A glutamate flanked by glycines stands out in a loop of this target, a cupin domain-containing protein from Hyphomicrobiales. The binder is an antibody Fv.

Target sequence: MNKLMQPASAGRPEEEKFYVVDSDAMAWGDGGGEGFLSKELLYSEDGRGAHLIKVEPGAYAGSHSHDRIEHLFVLEGDFYDQNQTYKKGDFVVREAGANHIAGSKNGALIFLMFI

Starting binder: VH: DVQLQESGPSLVKPSQTLSLTCSVTGDSIADRINSWIRKFPGNRLEYMGFVNPMDITLYNPSLKSRISITRDTSKNQYYLDLNSVTTEDTATYYCANHGLKYWGQGTLVTVSA VL: DIVLTQSPATLSVTPGNSVSLSCRASQSVDSVLHWYQQKSHESPRLLIKYASTRESGIPSRFSGSGSGTDFTLSINSVETEDFGMYFCQQYLKTPYTFGGGTKLEIK

Computed backbone of the complex, before any changes:
């Protein structure tokens, strides 16, 4: 059964079956490595979720992979993997199990979903 | 635990190149952002730049093409070269990493004729 | 460059009293602001990261607050070992910049 994703910290209007997360009111948390920060916007027990990721200038994560499809959108700055540097407005898909590095020279803000 | 130590000359003449070494123990520099910072007389701190795990560098524009930061992961060391120094480069130089959590003890470099 | 202005430049306090140190940024640094202590003849010591997160091993009398452009470091019940220089630093946008410092000294 596909469990609906739940907002991490938001209330929702009664009976409208939608909700909002005020990410500006959230504190940045650990994003899985030096210079990676995360705001967990949505989560589920099965590993689906949505995050804002702040990548500090020079941050680098060595080769890794994820069990779920990773969709990411570059909101600000530059973000690279082993193949290329992505810029604001780029939408990147990584299939489950795809190995990749990740980093930024000048810093980045990224919207990331695991589906 | 993690320790950083700066080494190099304490006196450099104007127009020469200032060269410093940061030696790191207790952790590998290979996966870290490795930085140089300096403190001028009068307690002003200036972030100079970094080198990252992909050998990507980013330098303070105030230093322009005078600065070079490099590393040798086999020696667990990283380096600062600052070209064409003047008396205004007299400062205490620090290496630091882990988001500037760990700092060396600093080395005073005087630029004087 | 993002300019960080610290005030006051010097703060005289009797041990046991509490103080607050101010850091103001010329533009928003979100919450990506760190606080360091530097005593004479020592290297800087990271106290607070990301405006309010105390670094491991830092006494609980140190706390940080603020976001955007206005930040405060608070020291409750100052101890004699706390005297020295305090610097704020923004880590959001290169070049990273430091404030001019506040000297905390015995009254």
């Amino acid at each position: 059964m596909n469990k609906l994703m739940q907002p991490a910290s938001a209330g929702r209007p009664e009976e409208e079956k939608f909700y909002v997360v005020d990410s500006d009111a959230m504190a940045w948390g650990d994003g899985g490595g030096e210079g990676f920060l995360s705001k967990e916007l949505l989560y589920s027990e099965d590993g689906r979720g949505a995050h804002l990721i702040k990548v500090e200038p020079g941050a680098y994560a060595g080769s890794h992979s994820h069990d779920r499809i990773e969709h990411l959108f570059v909101l600000e700055g530059d973000f690279y993997d082993q193949n290329q540097t992505y810029k604001k407005g780029d939408f990147v898909v990584r299939e489950a199990g795809a190995n990749h590095i990740a980093g930024s020279k000048n810093g980045a803000l990224i919207f990331l979903m695991f589906i | 635990d993690v320790q950083l130590q700066e080494s190099g000359p304490s006196l450099v003449k104007p127009s020469q190149t200032l060269s410093l070494t940061c030696s790191v123990t207790g952790d590998s520099i290979a996966d870290r952002i490795n930085s140089w910072i300096r403190k001028f007389p009068g307690n002003r701190l200036e972030y100079m730049g970094f080198v990252n795990p992909m050998d990507i560098t980013l330098y303070n524009p105030s230093l322009k093409s005078r600065i070079s930061i490099t590393r040798d992961t086999s020696k667990n060391q990283y380096y600062l070269d600052l070209n064409s120094v003047t008396t205004e480069d007299t400062a205490t130089y620090y290496c630091a990493n882990h988001g500037l959590k760990y700092w060396g003890q600093g080395t005073l470099v005087t630029v004087s004729a | 460059d993002i300019v960080l202005t610290q005030s006051p430049a010097t703060l005289s306090v009797t041990p046991g009293n509490s103080v607050s140190l101010s850091c103001r940024a010329s533009q928003s640094v979100d919450s990506v602001l760190h606080w360091y202590q530097q005593k004479s003849h020592e290297s800087p010591r990271l106290l607070i990261k990301y405006a309010s997160t105390r670094e491991s091993g830092i006494p609980s009398r140190f706390s940080g607050s603020g976001s955007g452009t206005d930040f405060t470091l608070s020291i409750n019940s100052v101890e004699t070992e706390d005297f020295g220089m305090y610097f704020c630093q923004q880590y959001l946008k290169t070049p990273y910049t430091f404030g001019g410092g506040t000297k905390l000294e015995i009254k």

The prefixes H: and L: mark the binder's heavy and light chains, and target residues have no prefix. Numbering is sequential along each chain. All structures and binding outcomes here are computed, not measured. Each variant is built on and compared with the parent, the best design so far, and its substitutions carry forward only if it improves on that parent.

Problem: H:P53 rests against Y60, while L:Y50 contacts L37 and hydrogen-bonds to E56. Does the H:P53S, L:Y50A variant bind more tightly than the parent?

Solution: No, it is predicted to bind far less tightly. No reliable binding arrangement emerges. Losing the aromatic ring or proline's rigidity could be responsible.

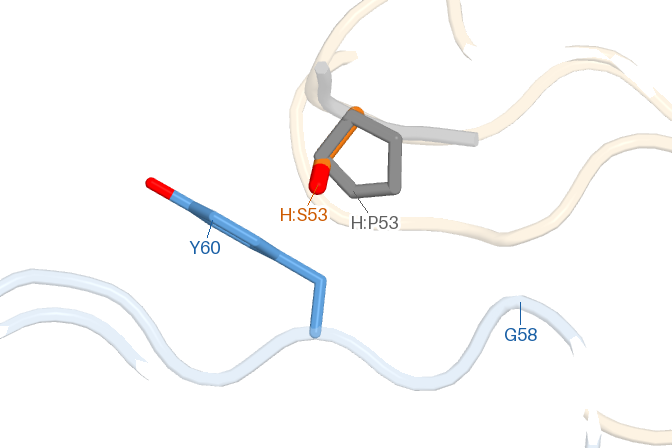
H:P53S near G58 and Y60, overlaid on the parent's pose, with the old side chain gray, the new one orange and target residues blue. Only one of the repeated predictions is pictured each time, with dashes for its possible hydrogen bonds; a bond that most other predictions lack is treated as absent in the text.

Problem: H:P53 and H:M54 both touch Y60, and L:Y91 lies against E56. Does combining H:P53L, H:M54H and L:Y91R weaken or strengthen the association?

Solution: It greatly weakens the predicted association. The binder cannot be placed with confidence, though disturbing both neighbors of Y60 is a plausible cause.

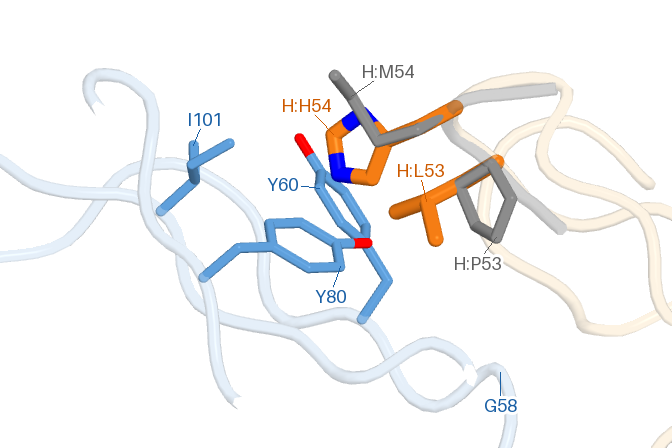
H:P53L and H:M54H near Y60 and Y80, overlaid on the parent's pose.

Problem: H:I33 contacts E34 and G58, H:L58 contacts K105 and N106, and L:D30 forms a salt bridge with K54. Are H:I33N, H:L58Y and L:D30Y together a help, a hindrance or neither?

Solution: A large hindrance, by prediction. The new contacts are uncertain. Asparagine offers less nonpolar surface than isoleucine, and either tyrosine might crowd the interface.

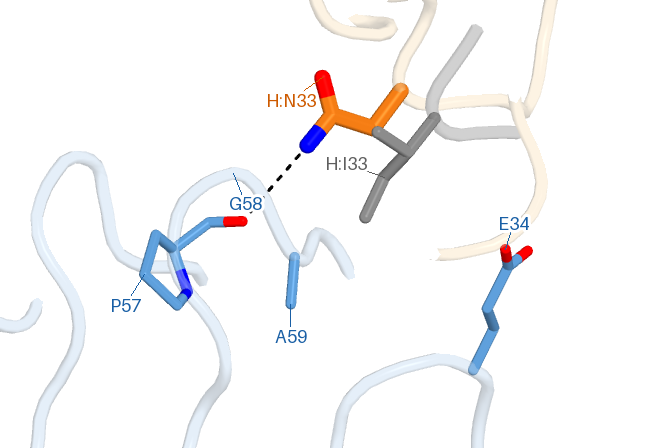
H:I33N beside E34, P57, G58 and A59.

Problem: H:N52 lies against G58 and hydrogen-bonds to its backbone, while H:T57 grazes K105. Does the H:N52T, H:T57S variant bind more tightly?

Solution: No, predicted binding is far weaker, with no dependable model of the complex. Threonine is polar too, but may be too short to reproduce asparagine's backbone bond.

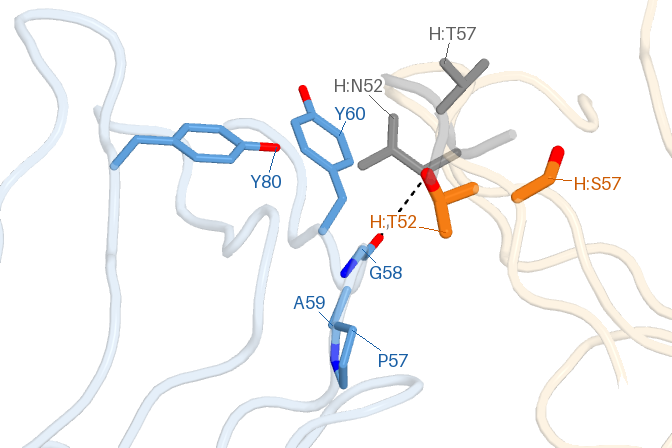
H:N52T and H:T57S near G58, Y60 and Y80.

Problem: H:R32 brushes E34, L:S31 brushes W28, and L:Y96 sits against P57. Do H:R32Y, L:S31T and L:Y96W weaken or strengthen the association?

Solution: They sharply weaken it in the prediction. Tryptophan may be too bulky beside P57, but the structure is too uncertain to show a cause.

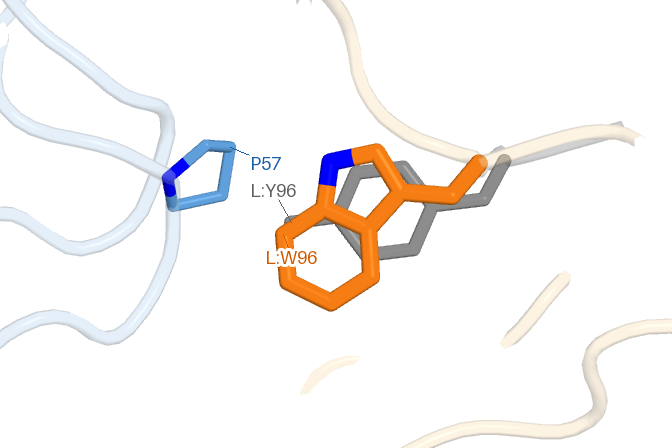
L:Y96W beside P57, overlaid on the parent's pose.

Problem: H:G99 hydrogen-bonds to E34 through its backbone, and L:Y50 meets L37 and bonds to E56. What is your verdict on H:G99K with L:Y50F?

Solution: A predicted help, and this variant becomes the parent. H:K99 keeps the backbone bond, lies along E34, forms a salt bridge with D30 and hydrogen-bonds to the backbones of G32 and G33. An acidic loop with accessible carbonyls should suit lysine. L:F50, lacking the hydroxyl, gives up E56 but covers G29, D30 and L37. The binder also shifts: H:I33 trades G58 for A59 and Y60, H:L58 replaces H:F50 against P57, and H:N52 retains only its hydrogen bond to G58. Either substitution could drive the gain.

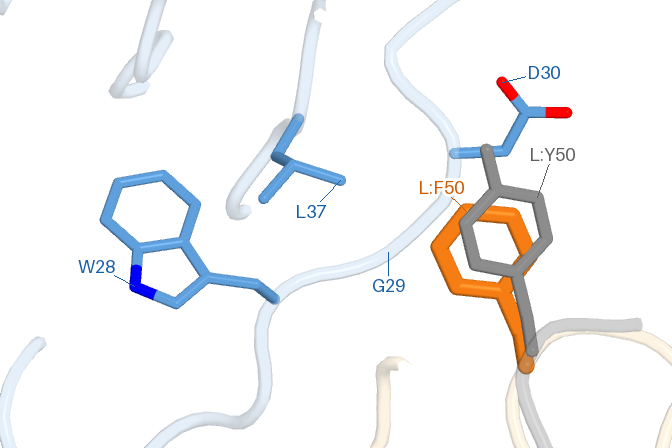
L:Y50F among W28, G29, D30 and L37, with the old binder overlaid on the new pose.

Problem: H:M54 now contacts Y60 and Y80, while L:D30 touches A27 and W28 and bonds to the W28 backbone. Does the H:M54R, L:D30S variant bind more tightly?

Solution: Yes, more tightly by prediction, so both substitutions carry forward. H:R54 rests on Y80, and L:S30 preserves the W28 interactions. These contacts do not readily explain the gain, although arginine pairs well with aromatic rings and a more positive binder may suit this acidic site.

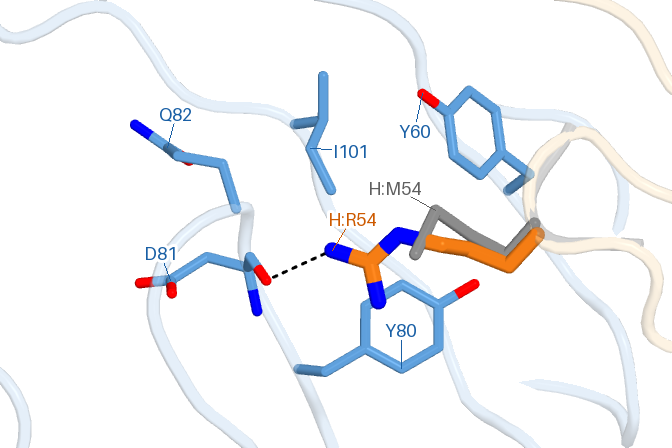
H:M54R near Y60, Y80, D81 and Q82.

Problem: H:F50 leans on G58, whose backbone bonds to H:N52. Does the H:F50Y, H:N52R variant weaken or strengthen the association?

Solution: It weakens the computed association severely, leaving no trustworthy arrangement. The close approach to G58 may not accommodate larger side chains, and the asparagine bond is again at stake.

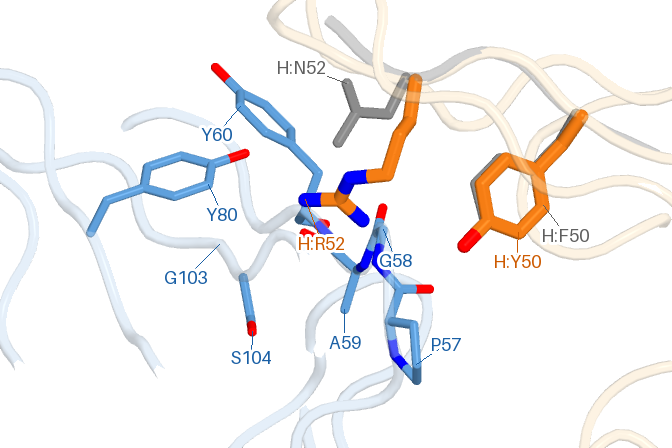
H:F50Y and H:N52R near P57, G58 and Y80, overlaid on the parent's pose.

Problem: H:D31 only grazes Y60, while H:I56 nestles against Y80 and K105. Are H:D31F and H:I56D a help, a hindrance or neither?

Solution: A predicted hindrance. H:F31 still hardly reaches Y60, and H:D56 loses Y80 while touching K105 without a salt bridge. This spot probably prefers a nonpolar side chain, despite the nearby lysine.

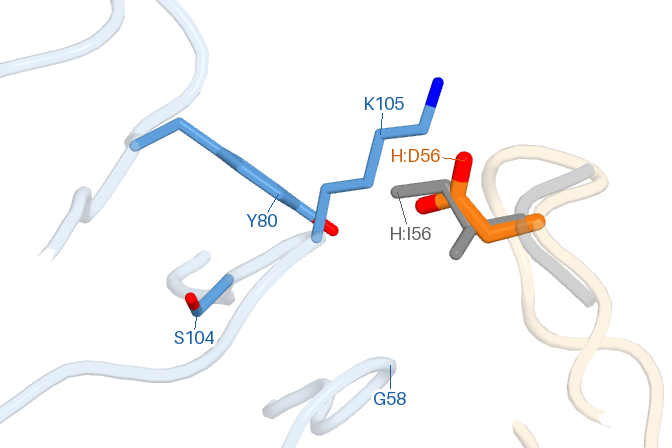
H:I56D beside G58, Y80 and K105.

Problem: H:D31 skims Y60, H:I56 meets Y80 and K105, and H:L58 contacts P57. Does the H:D31H, H:I56V, H:L58P variant bind more tightly?

Solution: No, less tightly in the model. H:H31 remains peripheral, H:V56 keeps K105 but exchanges Y80 for G58, and H:P58 touches G58 instead of P57. Losing Y80 again suggests that isoleucine's reach matters, though proline could also distort the backbone.

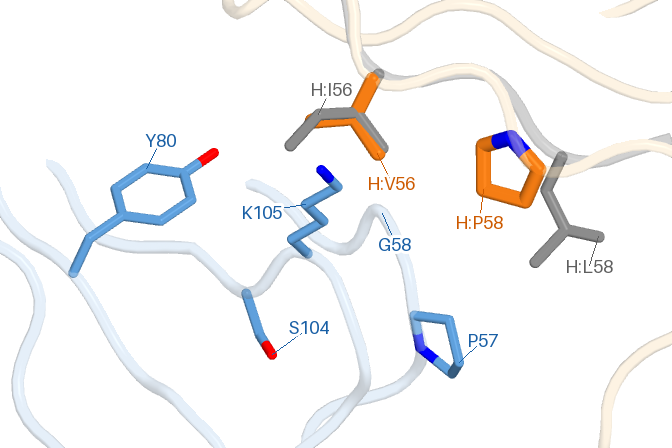
H:I56V and H:L58P near P57, G58, Y80 and K105.

Problem: H:I33 contacts E34, A59 and Y60, with a backbone bond to E34, and L:F50 covers G29, D30 and L37. Do H:I33R and L:F50Y weaken or strengthen the association?

Solution: They weaken the predicted association. H:R33 forms salt bridges with E34 and E56 but leaves A59 and Y60, and L:Y50 loses L37. Elsewhere, H:R54 gains Y60 and a hydrogen bond to Y80, H:I56 swaps Y80 and K105 for G58, and H:F50 loses G58. The new charge pairs apparently cannot repay the lost packing.

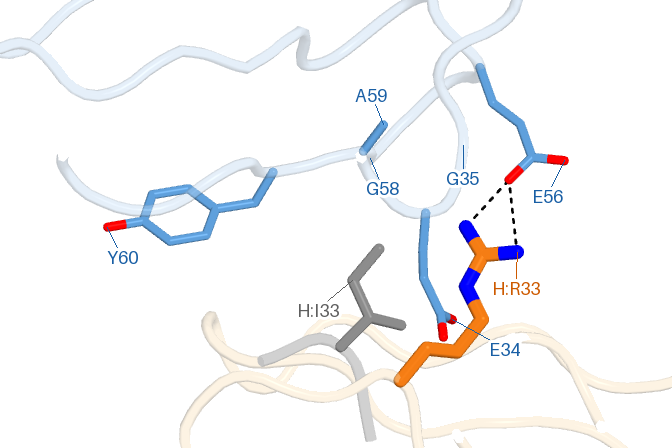
H:I33R among E34, E56, A59 and Y60.

Problem: With H:I33 still against E34, A59 and Y60, and L:F50 against G29, D30 and L37, how would you judge H:I33Y with L:F50H?

Solution: A major hindrance to predicted binding. The modelling yields no convincing complex. Tyrosine may overfill the isoleucine's space, and the more polar histidine may be a poor partner for L37.

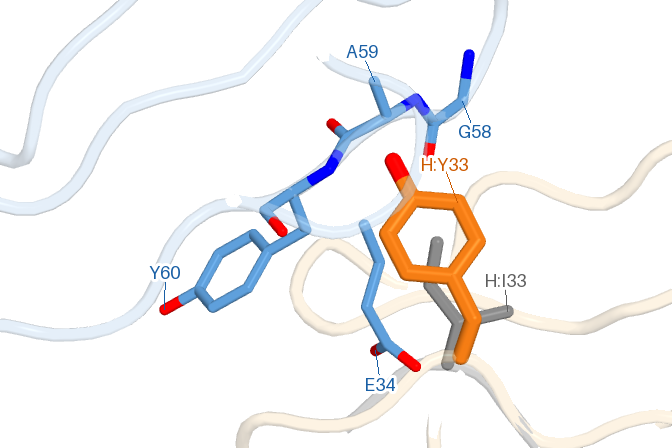
H:I33Y near E34, A59 and Y60, overlaid on the parent's pose.

Problem: H:I33 spans E34, A59 and Y60, H:F50 meets G58, and H:P53 meets Y60. Does the H:I33L, H:F50N, H:P53F variant bind more tightly?

Solution: No, it is expected to bind far less tightly, and its placement is unresolved. All three substitutions reshape the surface facing G58 through Y60, so a poorer fit is plausible, but none can be singled out.

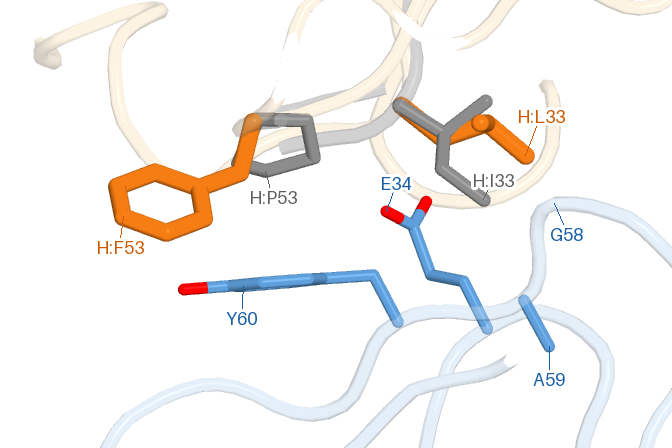
H:I33L and H:P53F near E34, G58 and Y60, overlaid on the parent's pose.

Problem: H:R32 has slight contact with E34, and H:R54 rests on Y80. Do H:R32N and H:R54L weaken or strengthen the association?

Solution: They greatly weaken the modelled association. H:N32 makes no lasting contact, H:L54 still meets Y80, and L:L92 gains K54. Such modest changes do not explain the drop, though removing two positive charges near an acidic target may contribute.

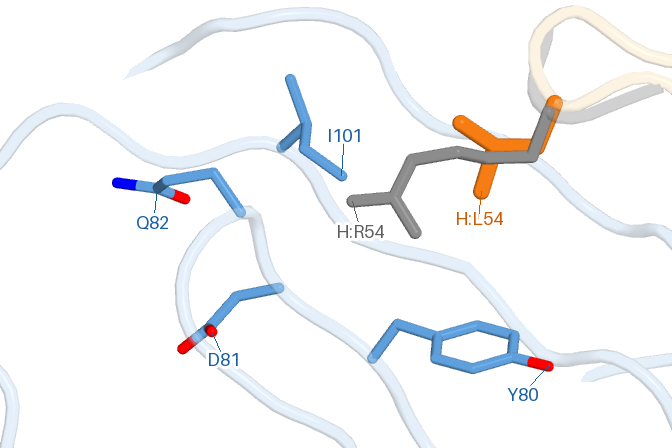
H:R54L beside Y80, D81, Q82 and I101.

Problem: H:F50 touches G58, while L:S30 lies against W28 and bonds to its backbone. Are H:F50W and L:S30Y a help, a hindrance or neither?

Solution: A large predicted hindrance. No reliable contacts can be read, but both substitutions add bulk close to the target's backbone, where room is probably scarce.

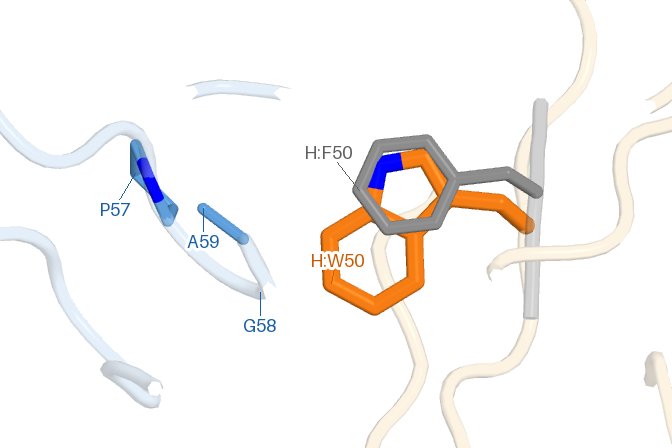
H:F50W beside P57, G58 and A59.

Problem: H:R32 still brushes E34, and H:R54 still contacts Y80. Does the H:R32K, H:R54L variant bind more tightly?

Solution: No, computed binding is far weaker, and the binder's position is uncertain. Lysine preserves the charge of H:R32, so suspicion falls on the recurring H:R54L, although no variant tests it alone.

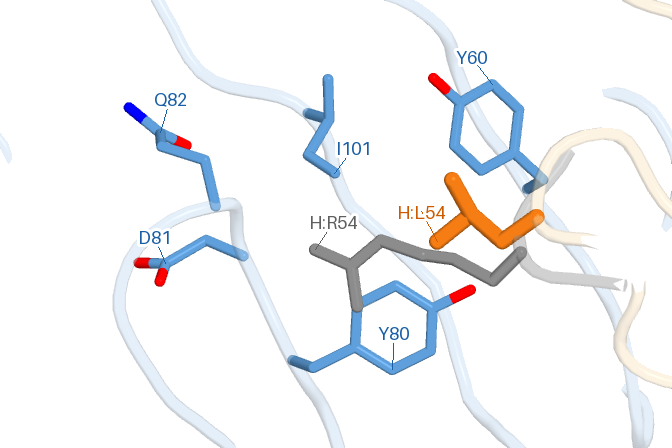
H:R54L near Y60, Y80, D81 and Q82.

Problem: H:L58 contacts P57, L:L92 only skims W28, L37, K54 and E56, and L:Y96 grazes E56. Do H:L58V, L:L92F and L:Y96R weaken or strengthen the association?

Solution: They strengthen the predicted association, making this variant the parent. L:F92 settles against W28, L37 and K54, and L:R96 forms salt bridges with E34 and E56. H:V58 only brushes P57 and G58, and H:I33 loses its backbone bond to E34. The ring plausibly fills spare space, while arginine reaches the glutamates without sacrificing the packing of H:I33. The credit belongs to the combination.

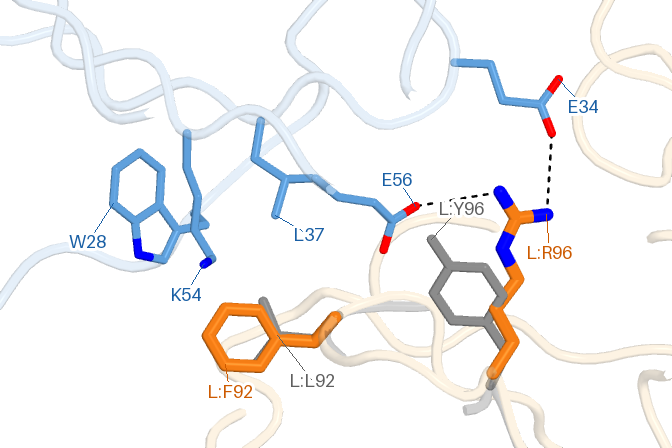
L:L92F and L:Y96R among W28, E34, L37, K54 and E56.

Problem: Neither H:R32 nor L:E55 now touches the target consistently, while L:Y91 lies on G35 and bonds to its backbone. What is your verdict on H:R32K, L:E55M and L:Y91S?

Solution: Neither help nor hindrance, really: predicted binding is about the same, so the parent stays. L:S91 loses G35 and merely grazes E56, while L:K49 gains a salt bridge with D30. The gain may offset the loss.

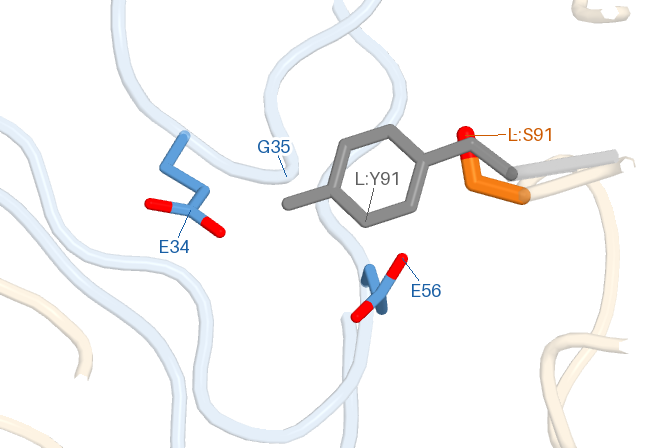
L:Y91S near E34, G35 and E56.

The best design carries H:M54R, H:L58V, H:G99K, L:D30S, L:Y50F, L:L92F and L:Y96R, and is predicted to bind far better than the starting binder, with a confidently modelled interface.

Final sequence: VH: DVQLQESGPSLVKPSQTLSLTCSVTGDSIADRINSWIRKFPGNRLEYMGFVNPRDITVYNPSLKSRISITRDTSKNQYYLDLNSVTTEDTATYYCANHKLKYWGQGTLVTVSA VL: DIVLTQSPATLSVTPGNSVSLSCRASQSVSSVLHWYQQKSHESPRLLIKFASTRESGIPSRFSGSGSGTDFTLSINSVETEDFGMYFCQQYFKTPRTFGGGTKLEIK

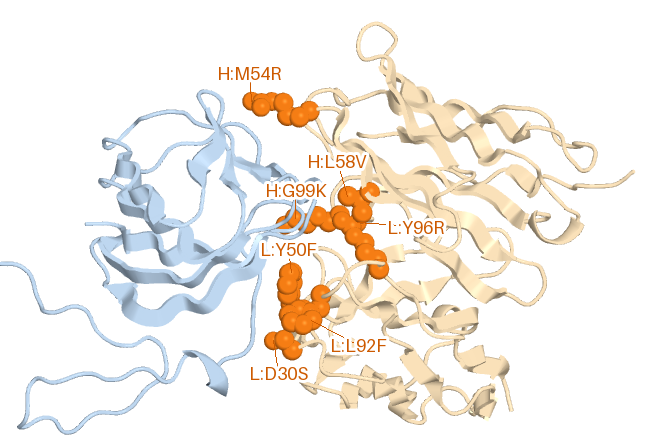
The final complex, with the target pale blue, the binder pale orange and side chains that differ from the start as orange spheres.

What does this target want from a binder? Because the substitutions come in groups, preferences at single positions are inferences. The predictions favor well-placed positive side chains: H:K99 at D30 and the glycine-rich loop, L:R96 at E34 and E56, and H:R54 against Y80. They also favor nonpolar rings around L37, supplied by L:F50 and L:F92, and the small, polar L:S30 at the W28 backbone.

On the heavy chain, the predictions favor keeping a close fit, with H:I33 and H:P53 against Y60, the ring of H:F50 and the amide of H:N52 at G58, and nonpolar H:I56 against Y80 and K105. They disfavor combinations that add bulk beside G58, put tyrosine in place of L:S30, shorten H:I56 or turn H:R54 into leucine. Every variant that replaces H:I33 also fares worse, even one that gains salt bridges, so added charge appears to pay best where it leaves this packing intact.